Antibody side chains against ribosomal protein uS17

This site on uS17, a protein of the bacterial small ribosomal subunit, posed a problem of mixed chemistry. Hydrophobic side chains lay among charged ones, so an antibody Fv had to cover nonpolar surface while accommodating both acids and bases. All structures and outcomes here were computed, and no affinity was measured.

Target sequence: MATTTTTNTEDKVKPKREEMGIVLSNKMQKTIVVKLDRRIRHAKYGKFITKTKKVKAHDEENTAAIGDLVLLVATKPLSKDKRYALKTVVRKASGV

Starting antibody: VH: QVQLVQSGGEVKKPGASVKVSCKASGYTDDFYGISWVRQAPGQGLEWMGWINAKIDLAKYAQKVQGRVSMTIDTHTSTANMELRSLRSDDTAVYYCAKYVDGIDSSGRPTFKPVWGQGTTVTVSS VL: DVVMTQSPLSLPVTLGQPASISCRSSQSLLLSNGNTDLSWFQQRPGQSPRRLIYKVSNRDSGVPDRFSGSGSGTDFTLKISRVEAEDVGVYYCMQESHDPVTFGGGTKVEIK

Co-folded model of the target and the binder:
């Protein structure tokens, strides 16, 4: 009898990843483009730099506006390039 | 304790331009988004627009579209609003505002607006 | 643009008595996600505006609990349970549910 001892206590379903960013575009139905800032370690220089990227996120209710600060949650791919959904609008663009 | 300090009041003639500055005191991080609101004498508040340096976009109210430019210098924590081709109905107090992180009475994070002291612009012949 | 209509325009009140300010929007501020982005601002004489209430009923930090907001859809109310001398000023509602941001015309509160 082969006994495989594996410490698989809680890794079956990983926590969903959340990202915060600023809405760059909301022109498409149920889709927003969000600019994320990420800090990464540069492989050659060993210091942190800020990398930006643009992601598409699902906004089922078309509620986010350009300039809003939003919280996104990672999802299974909703389309080839849409892997996030809008979780909440953290603050409005108005600044007032 | 973030404060927004605006430039001094100005008197201008019709057709001229004005530039109002807004500087955060002692603050360099997180200075990327500024909104501008004006208030004509004896009247209410009118939103003029915002600028966000993280997305390199500005949005202007339709009434001033084409006459206004907003900029942010994140290194000096200074925002500027320029209004061109001034008319008498541009006479107003001009305010800048930004969100500042805060904590409410239950310990939850908040985003509270902070306003500058205002800059009076008078346009008269 | 969403028109924000306040009433009354002028509200003389007796110290220690309640005050109530109405704000009506030309279209619903209720978004499909359940949010309603309606705020109340106070502008004391000679001062910059100060936000009191956001999202209809949430007080900002440092705002006395005598201020409360309520309402839904198109009809909103700011209440001051017992007016104090420092409450003199002009009060504005503001909506940011719809672009562009728009303010009400203001309600002047003064002590009679």
């Amino acid at each position: 009898m082969a006994t495989t001892t594996t410490t698989n206590t809680e890794d079956k379903v990983k926590p969903k990843r959340e990202e915060m960013g600023i809405v760059l575009s909301n022109k498409m139905q149920k889709t927003i483009v969000v600019k994320l800032d990420r800090r990464i370690r540069h492989a050659k220089y060993g210091k942190f730099i800020t990398k930006t990227k643009k992601v598409k996120a699902h906004d089922e209710e078309n509620t986010a506006a350009i300039g809003d600060l939003v919280l996104l949650v990672a999802t299974k791919p909703l389309s080839k390039d849409k892997r996030y959904a809008l979780k909440t609008v953290v603050r409005k663009a108005s600044g007032v | 304790q973030v404060q927004l300090v605006q430039s001094g009041g100005e008197v201008k003639k019709p057709g001229a331009s004005v530039k109002v500055s807004c500087k955060a005191s002692g603050y360099t991080d997180d200075f990327y988004g500024i909104s501008w609101v004006r208030q004509a004498p004896g009247q209410g508040l009118e939103w003029m627009g915002w600028i966000n340096a993280k997305i390199d976009l500005a949005k202007y109210a339709q009434k001033v579209q084409g006459r206004v430019s907003m900029t942010i210098d994140t290194h000096t924590s200074t925002a500027n609003m320029e209004l061109r081709s001034l008319r008498s109905d541009d006479t107003a107090v001009y305010y800048c505002a930004k969100y500042v992180d805060g904590i409410d009475s239950s310990g939850r994070p908040t985003f509270k607006p902070v306003w500058g002291q205002g800059t009076t612009v008078t346009v008269s012949s | 643009d969403v028109v924000m209509t306040q009433s009354p325009l002028s509200l003389p009140v007796t110290l220690g008595q309640p005050a109530s300010i109405s704000c009506r929007s030309s279209q619903s501020l209720l978004l499909s996600n359940g949010n309603t982005d309606l705020s109340w601002f106070q502008q004391r004489p000679g001062q910059s505006p100060r936000r009191l209430i956001y999202k209809v009923s949430n007080r900002d930090s440092g705002v006395p609990d005598r201020f409360s907001g309520s309402g839904s859809g198109t009809d909103f109310t700011l209440k001051i349970s017992r007016v104090e001398a420092e409450d003199v000023g002009v009060y504005y509602c503001m909506q940011e549910s719809h672009d562009p941001v728009t303010f009400g015309g203001g309600t002047k509160v003064e002590i009679k």

Residues were numbered sequentially along each chain. Each variant was compared with the parent sequence, the best design up to that point.

Heavy-chain I55V, in CDR-H2, was predicted to reduce affinity. Isoleucine had rested against target I22, L24 and K35. Valine kept L24 but traded the others for I66 and G67, and neighbouring heavy-chain K54 lost its backbone hydrogen bond to target K35. The shorter side chain probably fitted this patch less well.

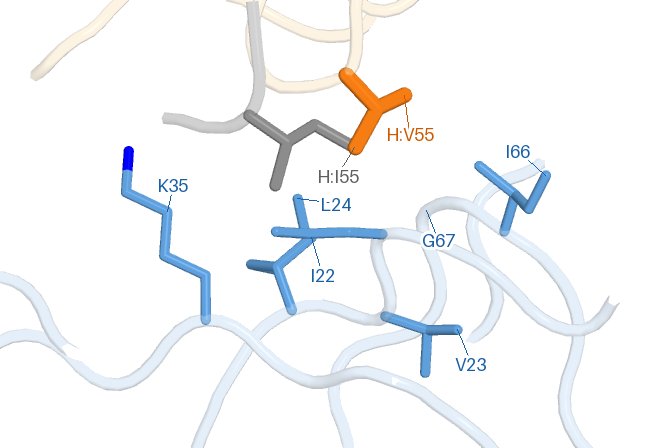
Heavy-chain I55V near target I22, L24, K35 and I66, with the old side chain gray, the new one orange and target residues blue. These views use one predicted model apiece and draw its polar contacts as dashes; the text goes by what most predictions agree on, which may be fewer bonds.

Light-chain N33S, in CDR-L1, left an about equally good binder in the prediction. Serine still touched target T63 but lacked asparagine's hydrogen bond to it, suggesting that this bond contributed little.

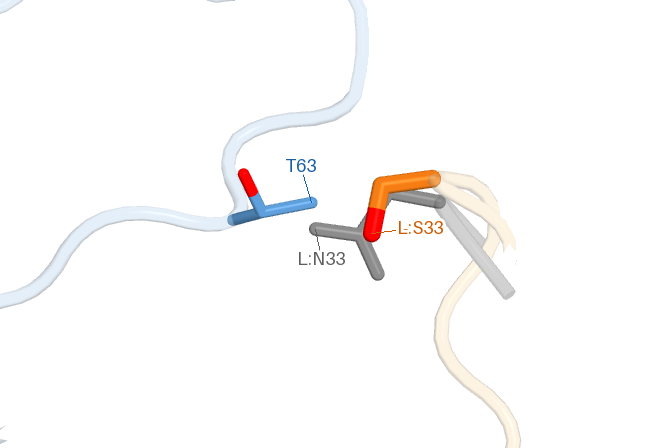
Light-chain N33S beside target T63.

With heavy-chain K54E, in CDR-H2, the modelled interface was worse than the parent's. Glutamate kept lysine's contact with target I22 and backbone hydrogen bond to K35, but brought a negative charge near target D37, a likely source of repulsion. Heavy-chain Y32 also lost its hold on target I22 and R91.

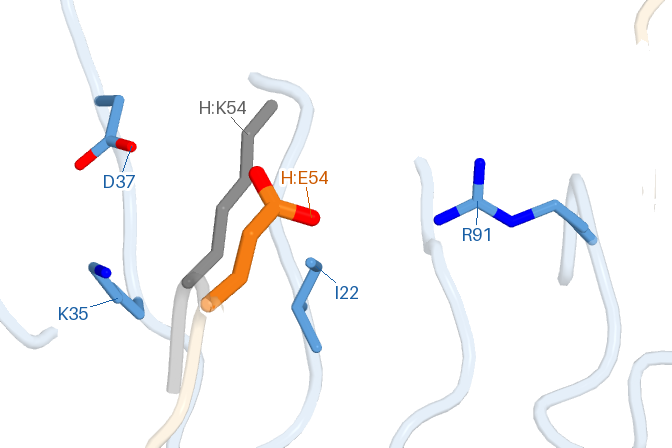
Heavy-chain K54E with target I22, K35, D37 and R91.

Under light-chain S32D, in CDR-L1, the predicted interface became far weaker. Serine had hydrogen-bonded to target E61. The variant could not be placed reliably, so its contacts were unknown, though two adjacent carboxylates would plausibly repel.

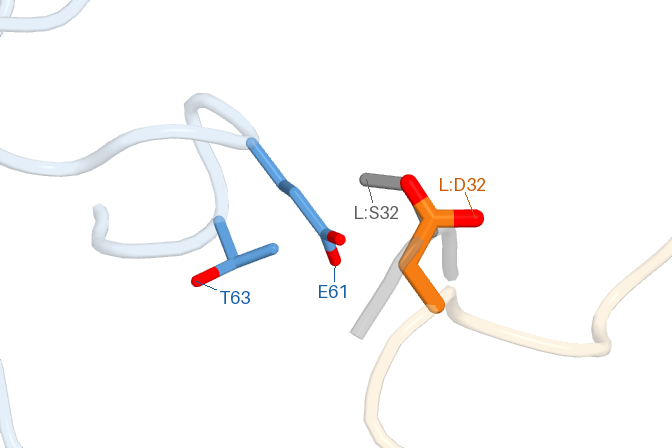
Light-chain S32D with target E61 and T63.

Light-chain D37E, in CDR-L1, was predicted to preserve affinity. Both acids lay against target K92, and the extra methylene brought no new contact.

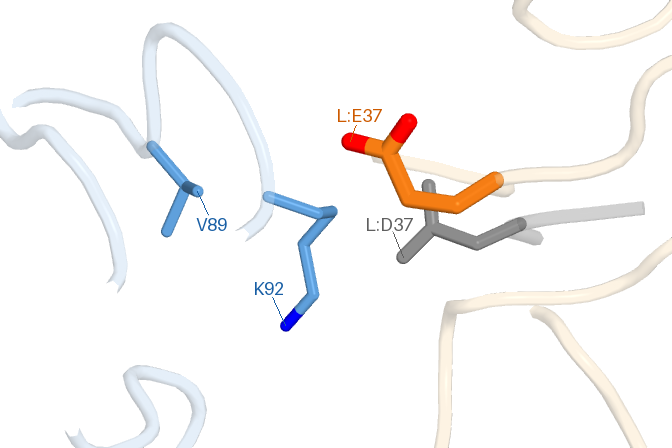
Light-chain D37E with target V89 and K92.

Heavy-chain F111Q, in CDR-H3, left a much weaker predicted binder. The ring had covered target L69, V90 and R91, and no dependable arrangement emerged for the variant. A polar amide was presumably a poor substitute on this largely hydrophobic surface.

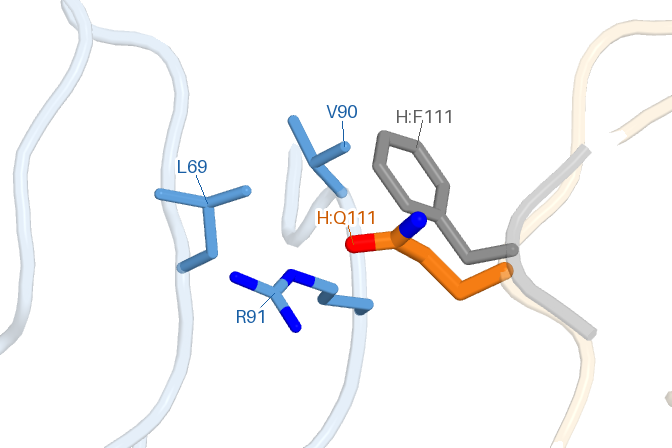
Heavy-chain F111Q laid onto the parent's pose, with target L69, V90 and R91.

For heavy-chain F111S, the computed interface was worse than the parent's. Serine touched and hydrogen-bonded to target R91 but no longer reached L69 or V90, while heavy-chain W50 left target I66 and G67. The new bond apparently could not repay the lost nonpolar contact.

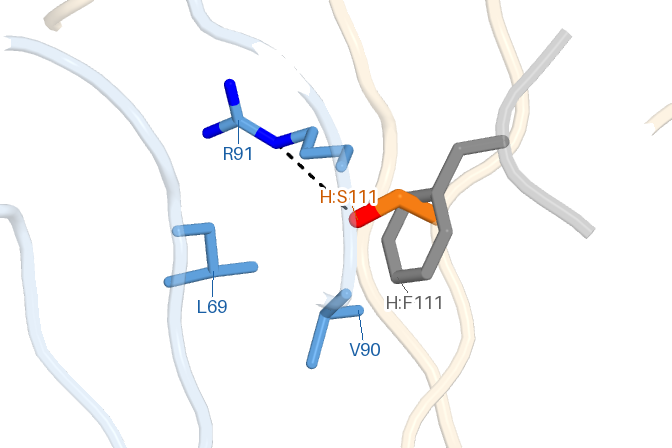
Heavy-chain F111S with target L69, V90 and R91.

Under light-chain S32T, the predicted interface became neither stronger nor weaker. Threonine stayed against target E61 without the hydrogen bond. The earlier aspartate result therefore probably reflected charge more than the loss of that bond.

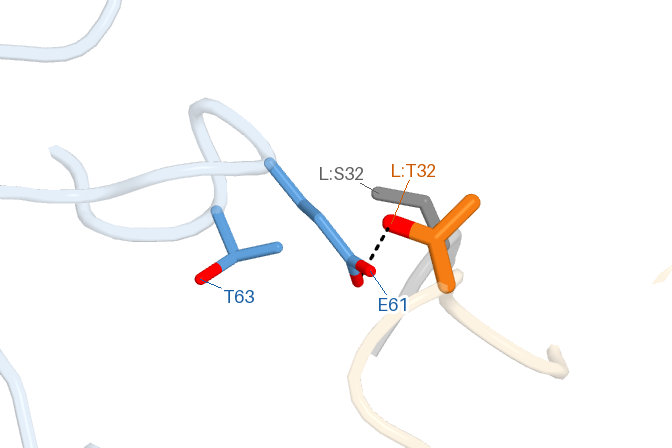
Light-chain S32T with target E61 and T63.

Heavy-chain G33L, in CDR-H1, was predicted to enhance affinity. Glycine had made no lasting contact, whereas leucine grazed target R91, A93 and G95. Heavy-chain Y99 gained a hydrogen bond to target S94 and light-chain V101 came against the same residue, although CDR-L1 lost bonds to target E61 and T63 and contact with K92. Leucine may have helped seat the target's C-terminal tail, since its own faint contacts explained little. G33L entered the parent sequence.

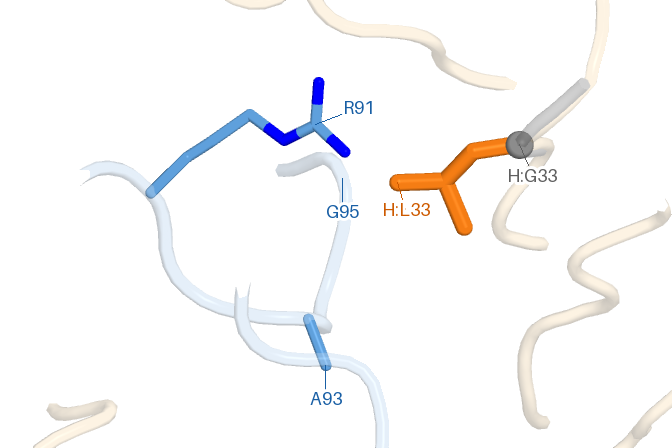
Heavy-chain G33L with target R91, A93 and G95.

Heavy-chain I55L left a weaker predicted binder. Both isomers touched target I22 and L24, so the contacts did not explain the difference. Taken with valine, the result suggested that isoleucine's particular length and branching mattered.

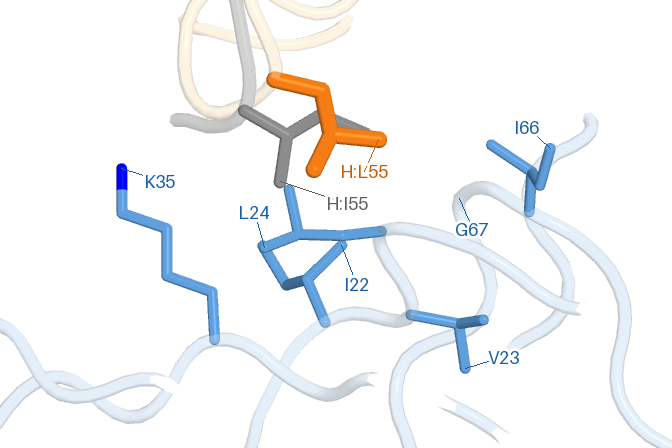
Heavy-chain I55L with target I22, L24, K35 and I66.

The modelled interface for heavy-chain K54D was worse than the parent's. Aspartate kept lysine's contacts and added a salt bridge to target K35, but, like glutamate, sat near target D37. Heavy-chain Y32 again left target I22. The repulsion may have outweighed the new ion pair.

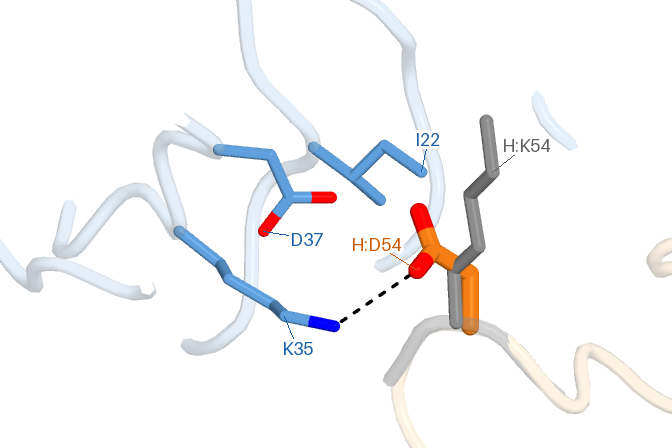
Heavy-chain K54D with target I22, K35 and D37.

Under heavy-chain K54I, the predicted interface became stronger. Lysine had lain against target I22 alone, while isoleucine also reached K35, D37, R39 and I40 and kept the backbone hydrogen bond. Heavy-chain D29 gained a salt bridge to target R41, and heavy-chain Y32 and P109 met target R39 and K44, respectively. Charged side chains have nonpolar stems, which probably helped an aliphatic residue fit here. K54I was carried forward.

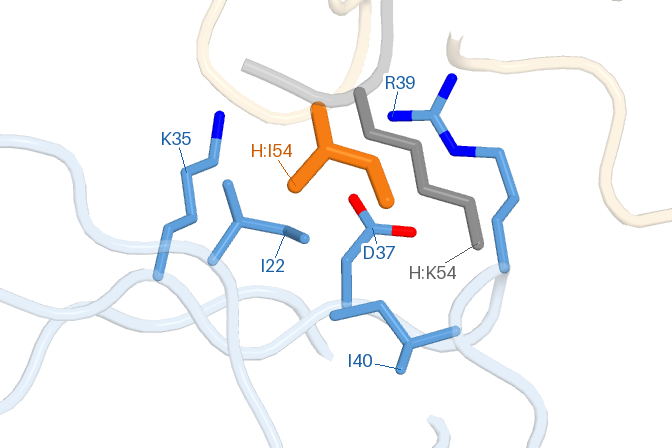
Heavy-chain K54I with target I22, K35, D37, R39 and I40.

Light-chain D37N was predicted to leave affinity about unchanged. Asparagine only brushed target K92, where aspartate had made fuller contact, so a negative charge seemed unnecessary here.

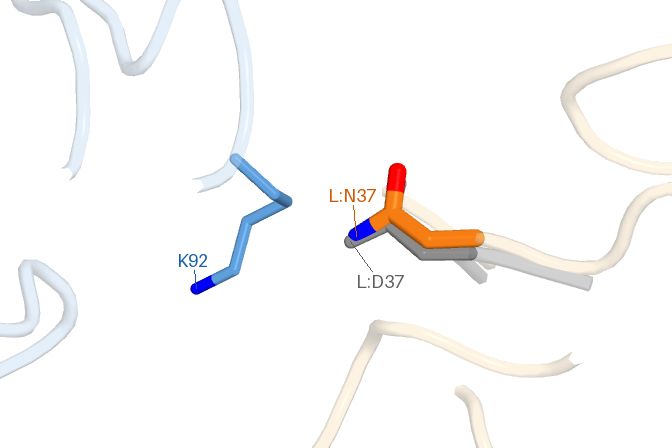
Light-chain D37N beside target K92.

Heavy-chain Y99S, in CDR-H3, gave a stronger predicted binder. Tyrosine had touched target R91, G95 and V96 and hydrogen-bonded to S94, whereas serine touched only G95. However, light-chain E96 gained hydrogen bonds to the backbone of target A93 and S94, and heavy-chain Y32 settled against target R91. Removing the ring may have given the tail room to approach the light chain. Y99S joined the parent sequence.

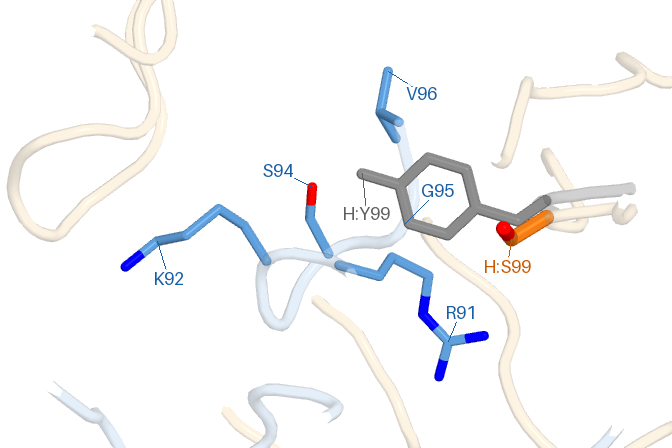
Heavy-chain Y99S with target R91, S94, G95 and V96.

For heavy-chain I54Q, the computed interface was worse than the parent's. Glutamine retained only the contact with target I22 and the backbone bond to K35, giving up isoleucine's wider reach. Heavy-chain D29 and Y32 lost their links to target R41 and R91, respectively. Neutrality alone seemed insufficient, pointing to isoleucine's nonpolar shape as the advantage.

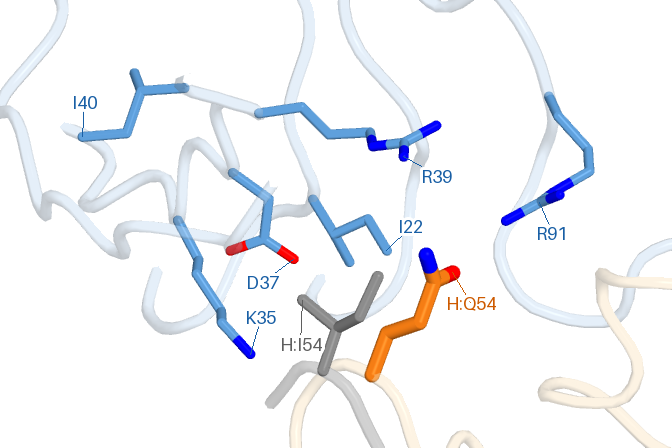
Heavy-chain I54Q with target I22, K35, D37, R39 and I40.

Under light-chain M94I, in CDR-L3, the predicted interface stayed about as strong. Methionine's contact with target V96 disappeared, as did those of heavy-chain W115 and light-chain F41. Light-chain E96 instead touched target V96 and bonded to the backbone of G95 and V96, releasing that of A93, which perhaps compensated.

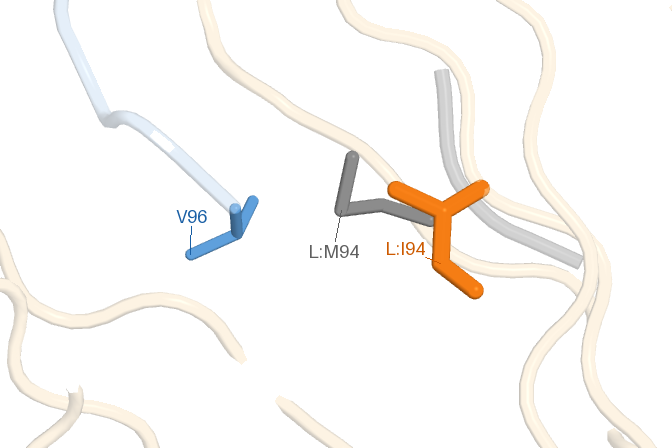
Light-chain M94I near target V96.

Heavy-chain K112Y, in CDR-H3, was predicted to reduce affinity sharply. Lysine had only skimmed target G95, and the variant yielded no trustworthy model of the complex, so contacts could not explain the loss. The ring may have disturbed the loop carrying heavy-chain F111 and P113.

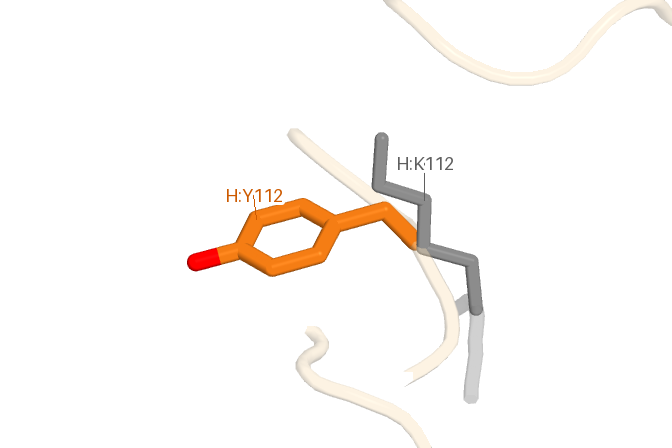
Heavy-chain K112Y laid onto the parent's pose, with no target residue close enough to be drawn.

The best design carried heavy-chain G33L, K54I and Y99S with an unchanged light chain. It was predicted to bind far better than the starting antibody, and its interface was modelled with confidence.

Final antibody: VH: QVQLVQSGGEVKKPGASVKVSCKASGYTDDFYLISWVRQAPGQGLEWMGWINAIIDLAKYAQKVQGRVSMTIDTHTSTANMELRSLRSDDTAVYYCAKSVDGIDSSGRPTFKPVWGQGTTVTVSS VL: DVVMTQSPLSLPVTLGQPASISCRSSQSLLLSNGNTDLSWFQQRPGQSPRRLIYKVSNRDSGVPDRFSGSGSGTDFTLKISRVEAEDVGVYYCMQESHDPVTFGGGTKVEIK

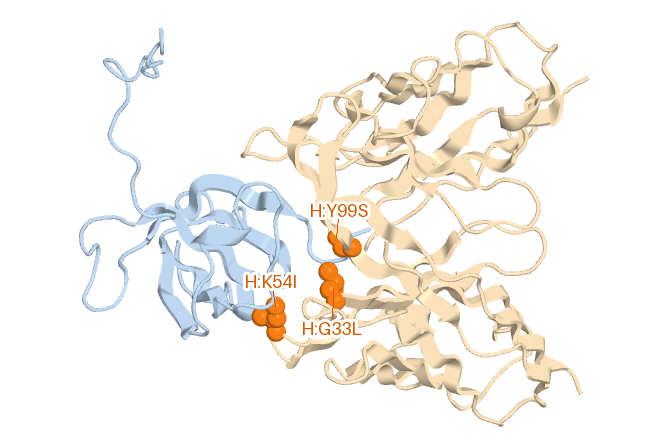
The whole final complex, with the target pale blue, the antibody pale orange and side chains that differ from the start as orange spheres.

The predictions favored nonpolar side chains at the main heavy-chain contacts: phenylalanine at 111 over target L69, V90 and R91, isoleucine at 55 on target I22 and L24, and isoleucine at 54 reaching from target I22 to I40. Along the target's tail, they favored leucine at heavy-chain 33 and a small serine at heavy-chain 99, with light-chain E96 hydrogen-bonding to the target backbone. Heavy-chain D29, Y32 and W50 supplied further contacts but were never varied. Light-chain 32, 33, 37 and 94 tolerated conservative changes without predicted gain.

The predictions disfavored acids facing target D37 or E61, at heavy-chain 54 and light-chain 32 respectively. They also disfavored glutamine at heavy-chain 54, polar replacements for heavy-chain F111, valine or leucine at heavy-chain 55, and tyrosine at heavy-chain 112.